# Editing a minibinder against a Paenibacillus transposase domain

The target is the transposase Tn5 dimerisation domain-containing protein from Paenibacillus.

Target sequence: MYSIIAIEILSLTYLARETPDASCALFFKQEEWQVLHRIANRTTVVPDVSPTIHEAVACLAKLGGFLGRKSDGEPGVKVIWKGLRELRIVFENWHSI

Starting binder sequence: SDRAALALMLSIIARHIRNGLPEHKVKGLIREFREEVEDIEEFRRIFDRMLKMNNRERLRYAEELIRELQ

This is the structural model for those sequences.
């Protein structure tokens, strides 16, 4: 049995590799990428246009604990997984409180 | 659930076809999904069928299956 998060990670990692400049709105609802941007960049200001998939993955990696040091290279699937789970927890807690 | 996972995969495929993802990249996306669910014979057969289609046919097939899963 496959979880919704696992399917999202699979498609997200494929699309980030194949179409990094495409809009992340193809994957995230507006509310989702706005919250992601705000949390990852510690700001209340949201972008006028949706980020690219590449930018969204970078934000997810930050949420997942990716340090972004020069020697670290690109974020791995594991930290992107953690970031997506953290983002989903934010939305679930808003509805369950 | 397996039905919810299938509906999501089909929806992602359909969405990207509608937004102009070219044939070879849609084919690649379908292969990724097929590899992840190859242990589920029903899903494997659906994606194997879609690999033989063009994007117009894929979109119609995906939309039909999503409707049936609802």
């Amino acid at each position: 049995m496959y979880s919704i998060i696992a399917i999202e990670i699979l498609s997200l990692t494929y699309l980030a590799r194949e179409t990094p400049d495409a809009s992340c709105a193809l994957f995230f609802k507006q509310e989702e990428w706005q919250v992601l941007h705000r949390i990852a960049n510690r700001t209340t200001v949201v972008p006028d246009v949706s980020p690219t998939i590449h930018e969204a993955v970078a934000c997810l990696a930050k949420l997942g604990g990716f340090l972004g040091r020069k020697s670290d290279g690109e974020p791995g699937v594991k930290v992107i997984w953690k970031g997506l789970r953290e983002l989903r927890i934010v939305f679930e807690n808003w509805h369950s409180i | 659930s397996d039905r919810a996972a299938l509906a999501l995969m089909l929806s992602i495929i359909a969405r990207h076809i509608r937004n102009g993802l070219p044939e070879h990249k849609v084919k690649g996306l379908i292969r990724e999904f097929r590899e992840e669910v190859e242990d589920i014979e029903e899903f494997r057969r659906i994606f194997d069928r879609m690999l033989k289609m063009n994007n117009r046919e894929r979109l119609r097939y995906a939309e039909e299956l999503i409707r049936e899963l609802q």

All structures and effects on binding described here are computed predictions, not laboratory measurements.

1. Problem: In the binder's second helix, Glu32 lies against target Leu10 and Tyr14, and Phe33 against target Leu10 and Ser11. What does Glu32Met + Phe33Val do? Solution: The pair is predicted to diminish binding, so the starting sequence remains the working design. No reliable bound arrangement emerges, and neither edit can be singled out.

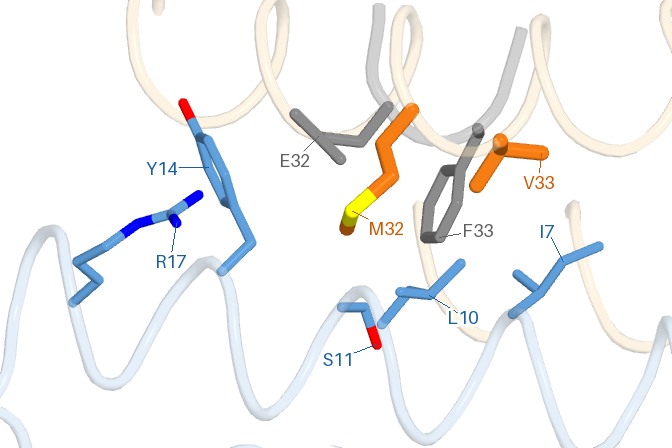
Glu32Met + Phe33Val near target Leu10, Ser11 and Tyr14, with old side chains gray, new ones orange and target residues blue. The close-ups each come from a single predicted structure, whose polar contacts are dashed; the description keeps to bonds found in a majority of the models.

2. Problem: What about Phe33Ile alone, replacing the ring beside target Leu10 and Ser11? Solution: This design comes out behind in the prediction and is dropped. Again the binder cannot be placed with confidence. Isoleucine and valine both branch close to the backbone, which may suit this helical position poorly.

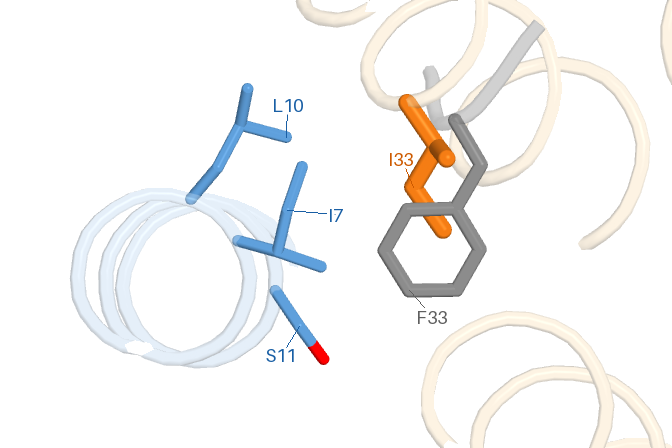
Phe33Ile near target Ile7, Leu10 and Ser11.

3. Problem: Ile40, in a binder loop, touches target Tyr2. How does the polar edit Ile40Asn fare? Solution: It is predicted to stabilize the complex and joins the working design. Asn40 still touches Tyr2, and binder Asp2, Ala5 and Phe43 now do too, although binder Glu36 loses its backbone hydrogen bond there. Asparagine may let the loop settle differently around the tyrosine.

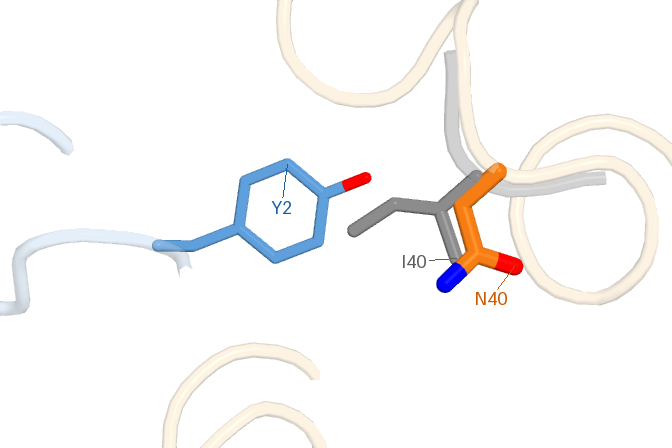
Ile40Asn beside target Tyr2.

4. Problem: The binder's first-helix His16 meets target Leu15 and Leu26, while its second-helix Glu36 meets target Leu10. What follows from His16Phe + Glu36Phe? Solution: The design is predicted to bind much more tightly, and both edits are kept. Phe16 touches Leu15, and Phe36 spans target Tyr2, Ala6, Ile7 and Leu10. Binder Lys25 and Glu32 gain salt bridges to target Glu18 and Arg17, respectively, while binder Leu29 and Phe33 lose touch with target Ser11. Nonpolar rings plausibly suit these greasy patches, but each edit's share is unknown.

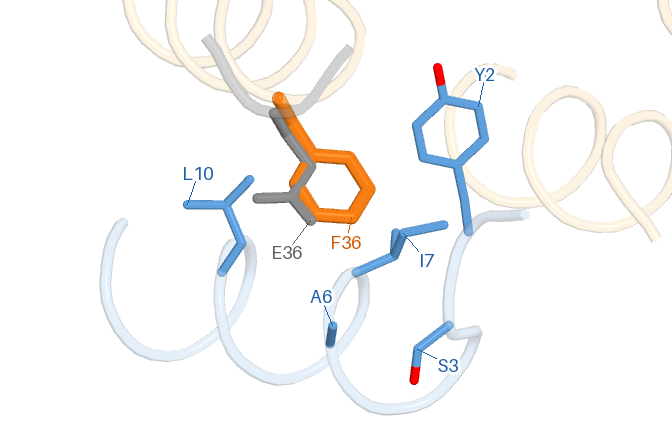
Glu36Phe near target Tyr2, Ala6, Ile7 and Leu10.

5. Problem: Leu8, in the binder's first helix, rests on target Ile4 and Ile7. Does Leu8Ile matter? Solution: The edit is predicted to be tolerated, without gain, and is not adopted. Ile8 reaches only Ile4, suggesting that this position's contact with Ile7 is dispensable.

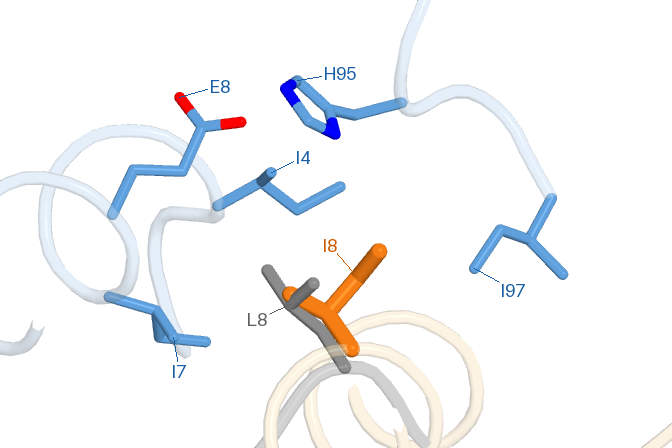
Leu8Ile near target Ile4, Ile7 and Glu8.

6. Problem: Binder Phe36 covers target Tyr2, Ala6, Ile7 and Leu10. What happens when Phe36Val shrinks it? Solution: Predicted binding is about the same, and Phe36 stays. Val36 touches only Tyr2, which binder Asn40 no longer meets. The ring's broad coverage therefore seems insufficient to explain the gain in design 4.

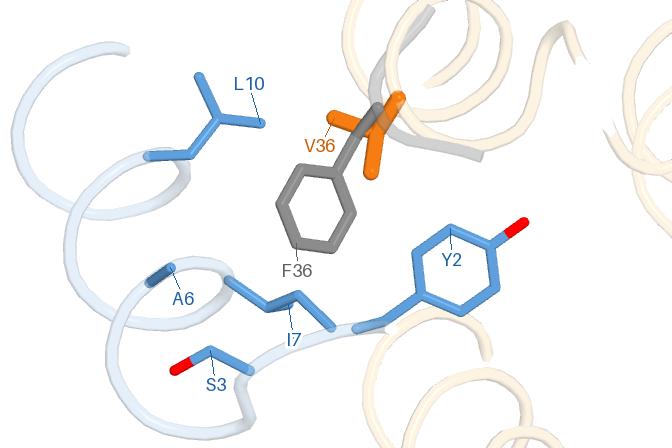
Phe36Val near target Tyr2, Ala6, Ile7 and Leu10.

7. Problem: Binder Glu32 lies along target Leu10 and Tyr14 and forms a salt bridge with target Arg17. What does reversing its charge with Glu32Lys do? Solution: The design comes out level in the prediction and is set aside. Lys32 preserves the packing but puts a positive charge near Arg17, so the salt bridge probably contributes little.

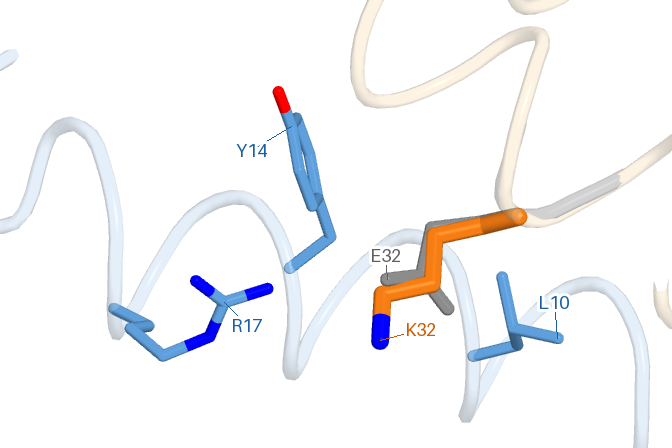
Glu32Lys near target Leu10, Tyr14 and Arg17.

8. Problem: Leu29, in the binder's second helix, touches target Tyr14 and hydrogen-bonds to it through the backbone. How does Leu29Phe compare? Solution: It is predicted to boost binding and enters the working design. Phe29 retains both interactions and also reaches target Ser11. The ring may fit this space better than leucine, though the added contact need not be the cause.

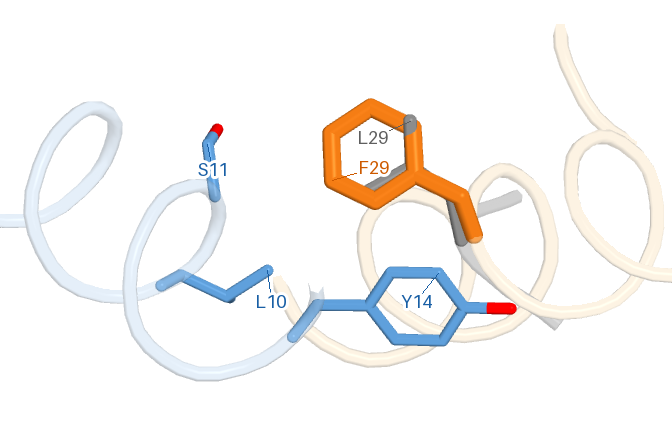
Leu29Phe near target Leu10, Ser11 and Tyr14.

9. Problem: The binder's second-helix Lys25 hydrogen-bonds with target Tyr14 and Glu18, pairs with Glu18's charge and touches target Thr19. What does Lys25Arg change? Solution: Predicted binding holds steady, and Lys25 remains. Arg25 keeps those interactions and adds packing against Glu18, so either long, positive side chain appears to serve.

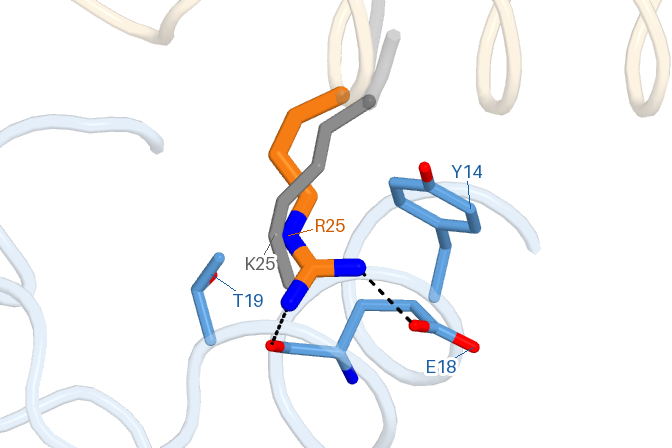
Lys25Arg near target Tyr14, Glu18 and Thr19.

10. Problem: The binder's first-helix Arg15 now rests on target Leu26 and Phe27, and its Phe33 on target Ile7 and Leu10. What comes of Arg15Asn + Phe33Leu? Solution: The pair is predicted to be tolerated but is not carried forward. Asn15 hydrogen-bonds to Leu26's backbone, Leu33 only grazes Leu10, and binder Phe29 now reaches Leu10. Leucine favors helices more than valine or isoleucine does, so shape may matter more than aromaticity at position 33.

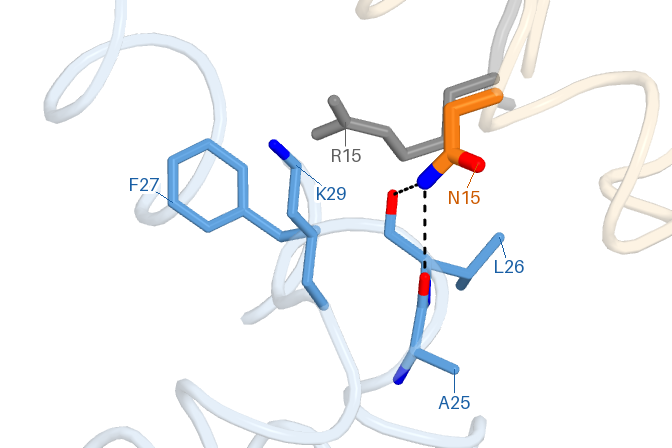
Arg15Asn near target Ala25, Leu26 and Phe27.

11. Problem: Ala7, in the binder's first helix, has no lasting contact with the target. Does Ala7Leu make a difference? Solution: The prediction is essentially unchanged, and Ala7 stays. Leucine finds no steady partner either, probably because the position lies outside the interface.

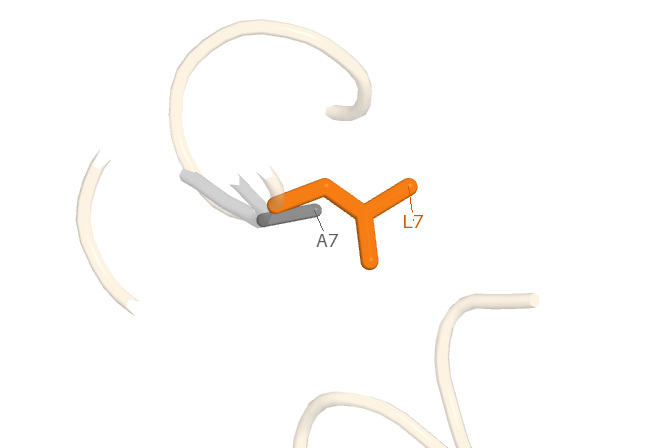
Ala7Leu, with no target residue close enough to draw.

12. Problem: In the binder's first helix, Asp2 touches target Tyr2, and Phe16 now touches target Leu15 and Leu26. What is the effect of Asp2Phe + Phe16Met? Solution: Together they are predicted to destabilize the complex and are discarded. Phe2 makes no consistent contact, binder Ala5 loses Tyr2, and Met16 keeps only Leu15. Thinner packing at either site could be responsible.

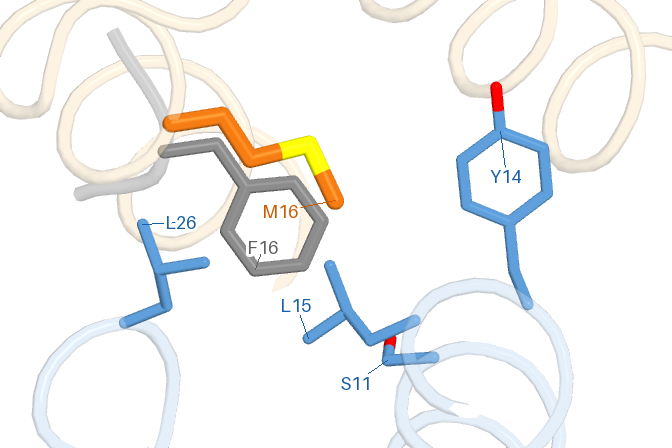
Phe16Met near target Leu15 and Leu26.

13. Problem: Binder Phe29 meets target Ser11 and Tyr14, with a backbone hydrogen bond to the latter. How does Phe29Ile fare? Solution: It roughly ties in the prediction, so Phe29 is retained. Ile29 keeps only the packing against Tyr14. The contacts thus do not explain why phenylalanine outperforms leucine here yet matches isoleucine.

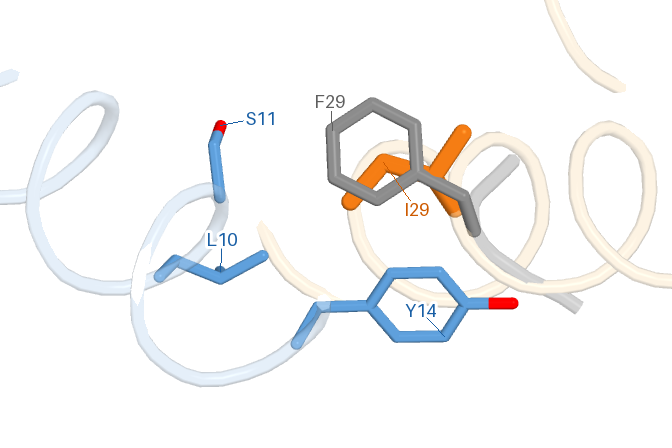
Phe29Ile near target Leu10, Ser11 and Tyr14.

14. Problem: Binder Phe16 sits against target Leu15 and Leu26, and Asn19, a turn along the same binder helix, against Leu26. What does Phe16Thr + Asn19Ile do? Solution: The pair is predicted to be damaging and is left out. Ile19 still meets Leu26, but Thr16 scarcely reaches either leucine. Among other shifts, binder Glu32 loses its salt bridge and binder Ala5 loses target Tyr2. Reduced cover over the leucines would fit design 12 too, though neither design isolates position 16.

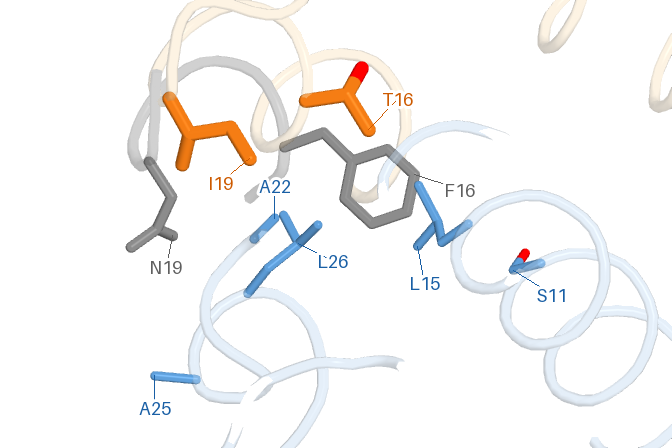
Phe16Thr + Asn19Ile near target Leu15, Ala22 and Leu26.

15. Problem: Glu42, in the binder's third helix, has no steady target partner. What does shortening it with Glu42Asp do? Solution: The edit is predicted to be neutral and is not kept. Asp42 preserves the charge and likewise lacks a partner. Binder Arg15 picks up target Lys29, with no evident benefit.

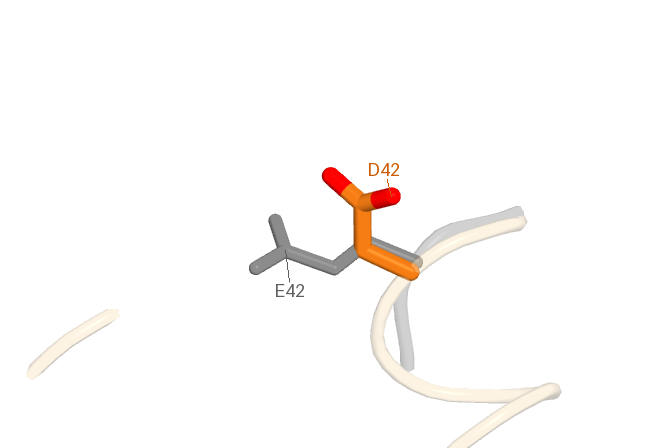
Glu42Asp, with no target residue near enough to show.

16. Problem: The binder's first-helix Ala4 brushes target Ile4, and its loop residue Asn40 touches target Tyr2. What about Ala4Gly + Asn40Gln? Solution: Predicted binding is about equal, leaving the working design unchanged. Gly4 still brushes Ile4 and Gln40 still meets Tyr2, suggesting that the loop accepts either amide.

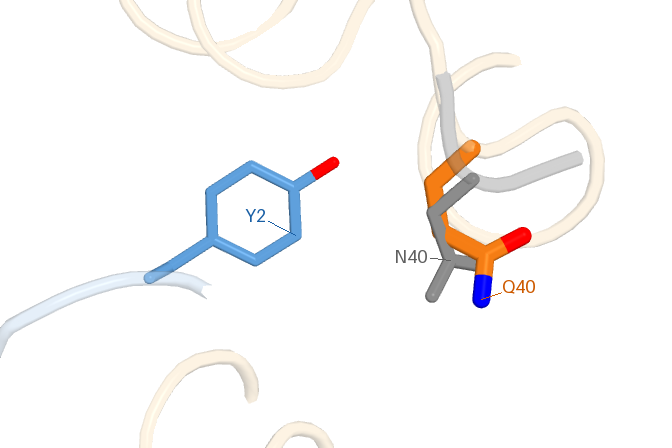
Asn40Gln beside target Tyr2.

17. Problem: Binder Arg15 lies across target Leu26 and Phe27. How does Arg15His compare? Solution: The design is predicted to bind far more weakly and is dropped. The binder shifts, with His15 hydrogen-bonding to target Thr19 and touching it and Leu26, while binder Leu8 leaves target Ile4 and Ile7 for Glu8. Since asparagine is tolerated here in design 10, the likelier cause is histidine favoring a different placement, rather than the loss of arginine itself.

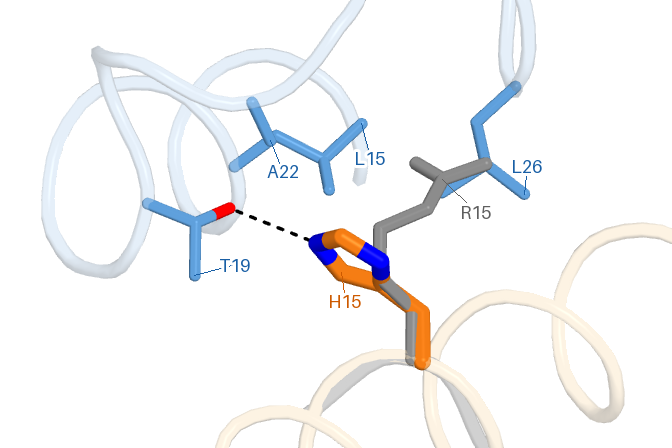
Arg15His near target Thr19 and Leu26, with the old binder overlaid on the new pose.

The best design overall is design 8, carrying His16Phe + Leu29Phe + Glu36Phe + Ile40Asn. It comes out far ahead of the start in the prediction, with a confidently modelled interface.

Final binder sequence: SDRAALALMLSIIARFIRNGLPEHKVKGFIREFREFVEDNEEFRRIFDRMLKMNNRERLRYAEELIRELQ

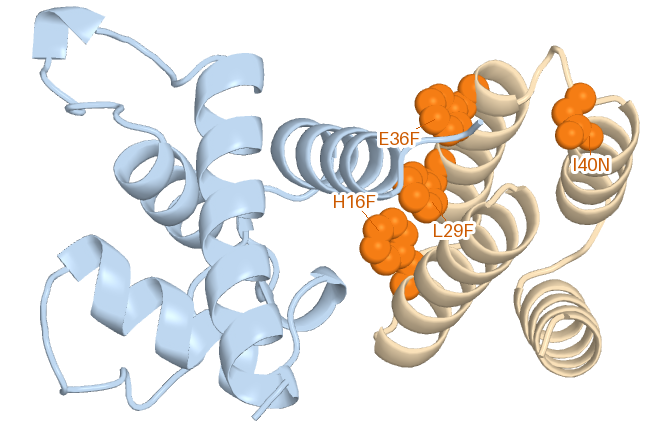
The final complex, with the target pale blue, the binder pale orange and side chains that differ from the start as orange spheres.

The predictions favor a binder that lays two helices along the target's largely nonpolar surface. On the first, Leu8, Met9 and Ile12 cover target Ile4, Ile7 and Ser11, while Arg15 and Phe16 cover target Leu15, Leu26 and Phe27. Phenylalanine looks preferable at position 16, though the evidence comes only from paired edits.

On the binder's second helix, the predictions accept lysine or arginine at 25 beside target Glu18, phenylalanine or isoleucine at 29 against target Tyr14, and phenylalanine or perhaps leucine at 33 near target Leu10. Position 32 takes either charge, and position 36 takes phenylalanine or valine. At loop position 40, beside target Tyr2, they favor a polar amide.

The changes they disfavor are histidine at binder position 15, side chains branched near the backbone at 33 and, more tentatively, anything that removes the ring at 16.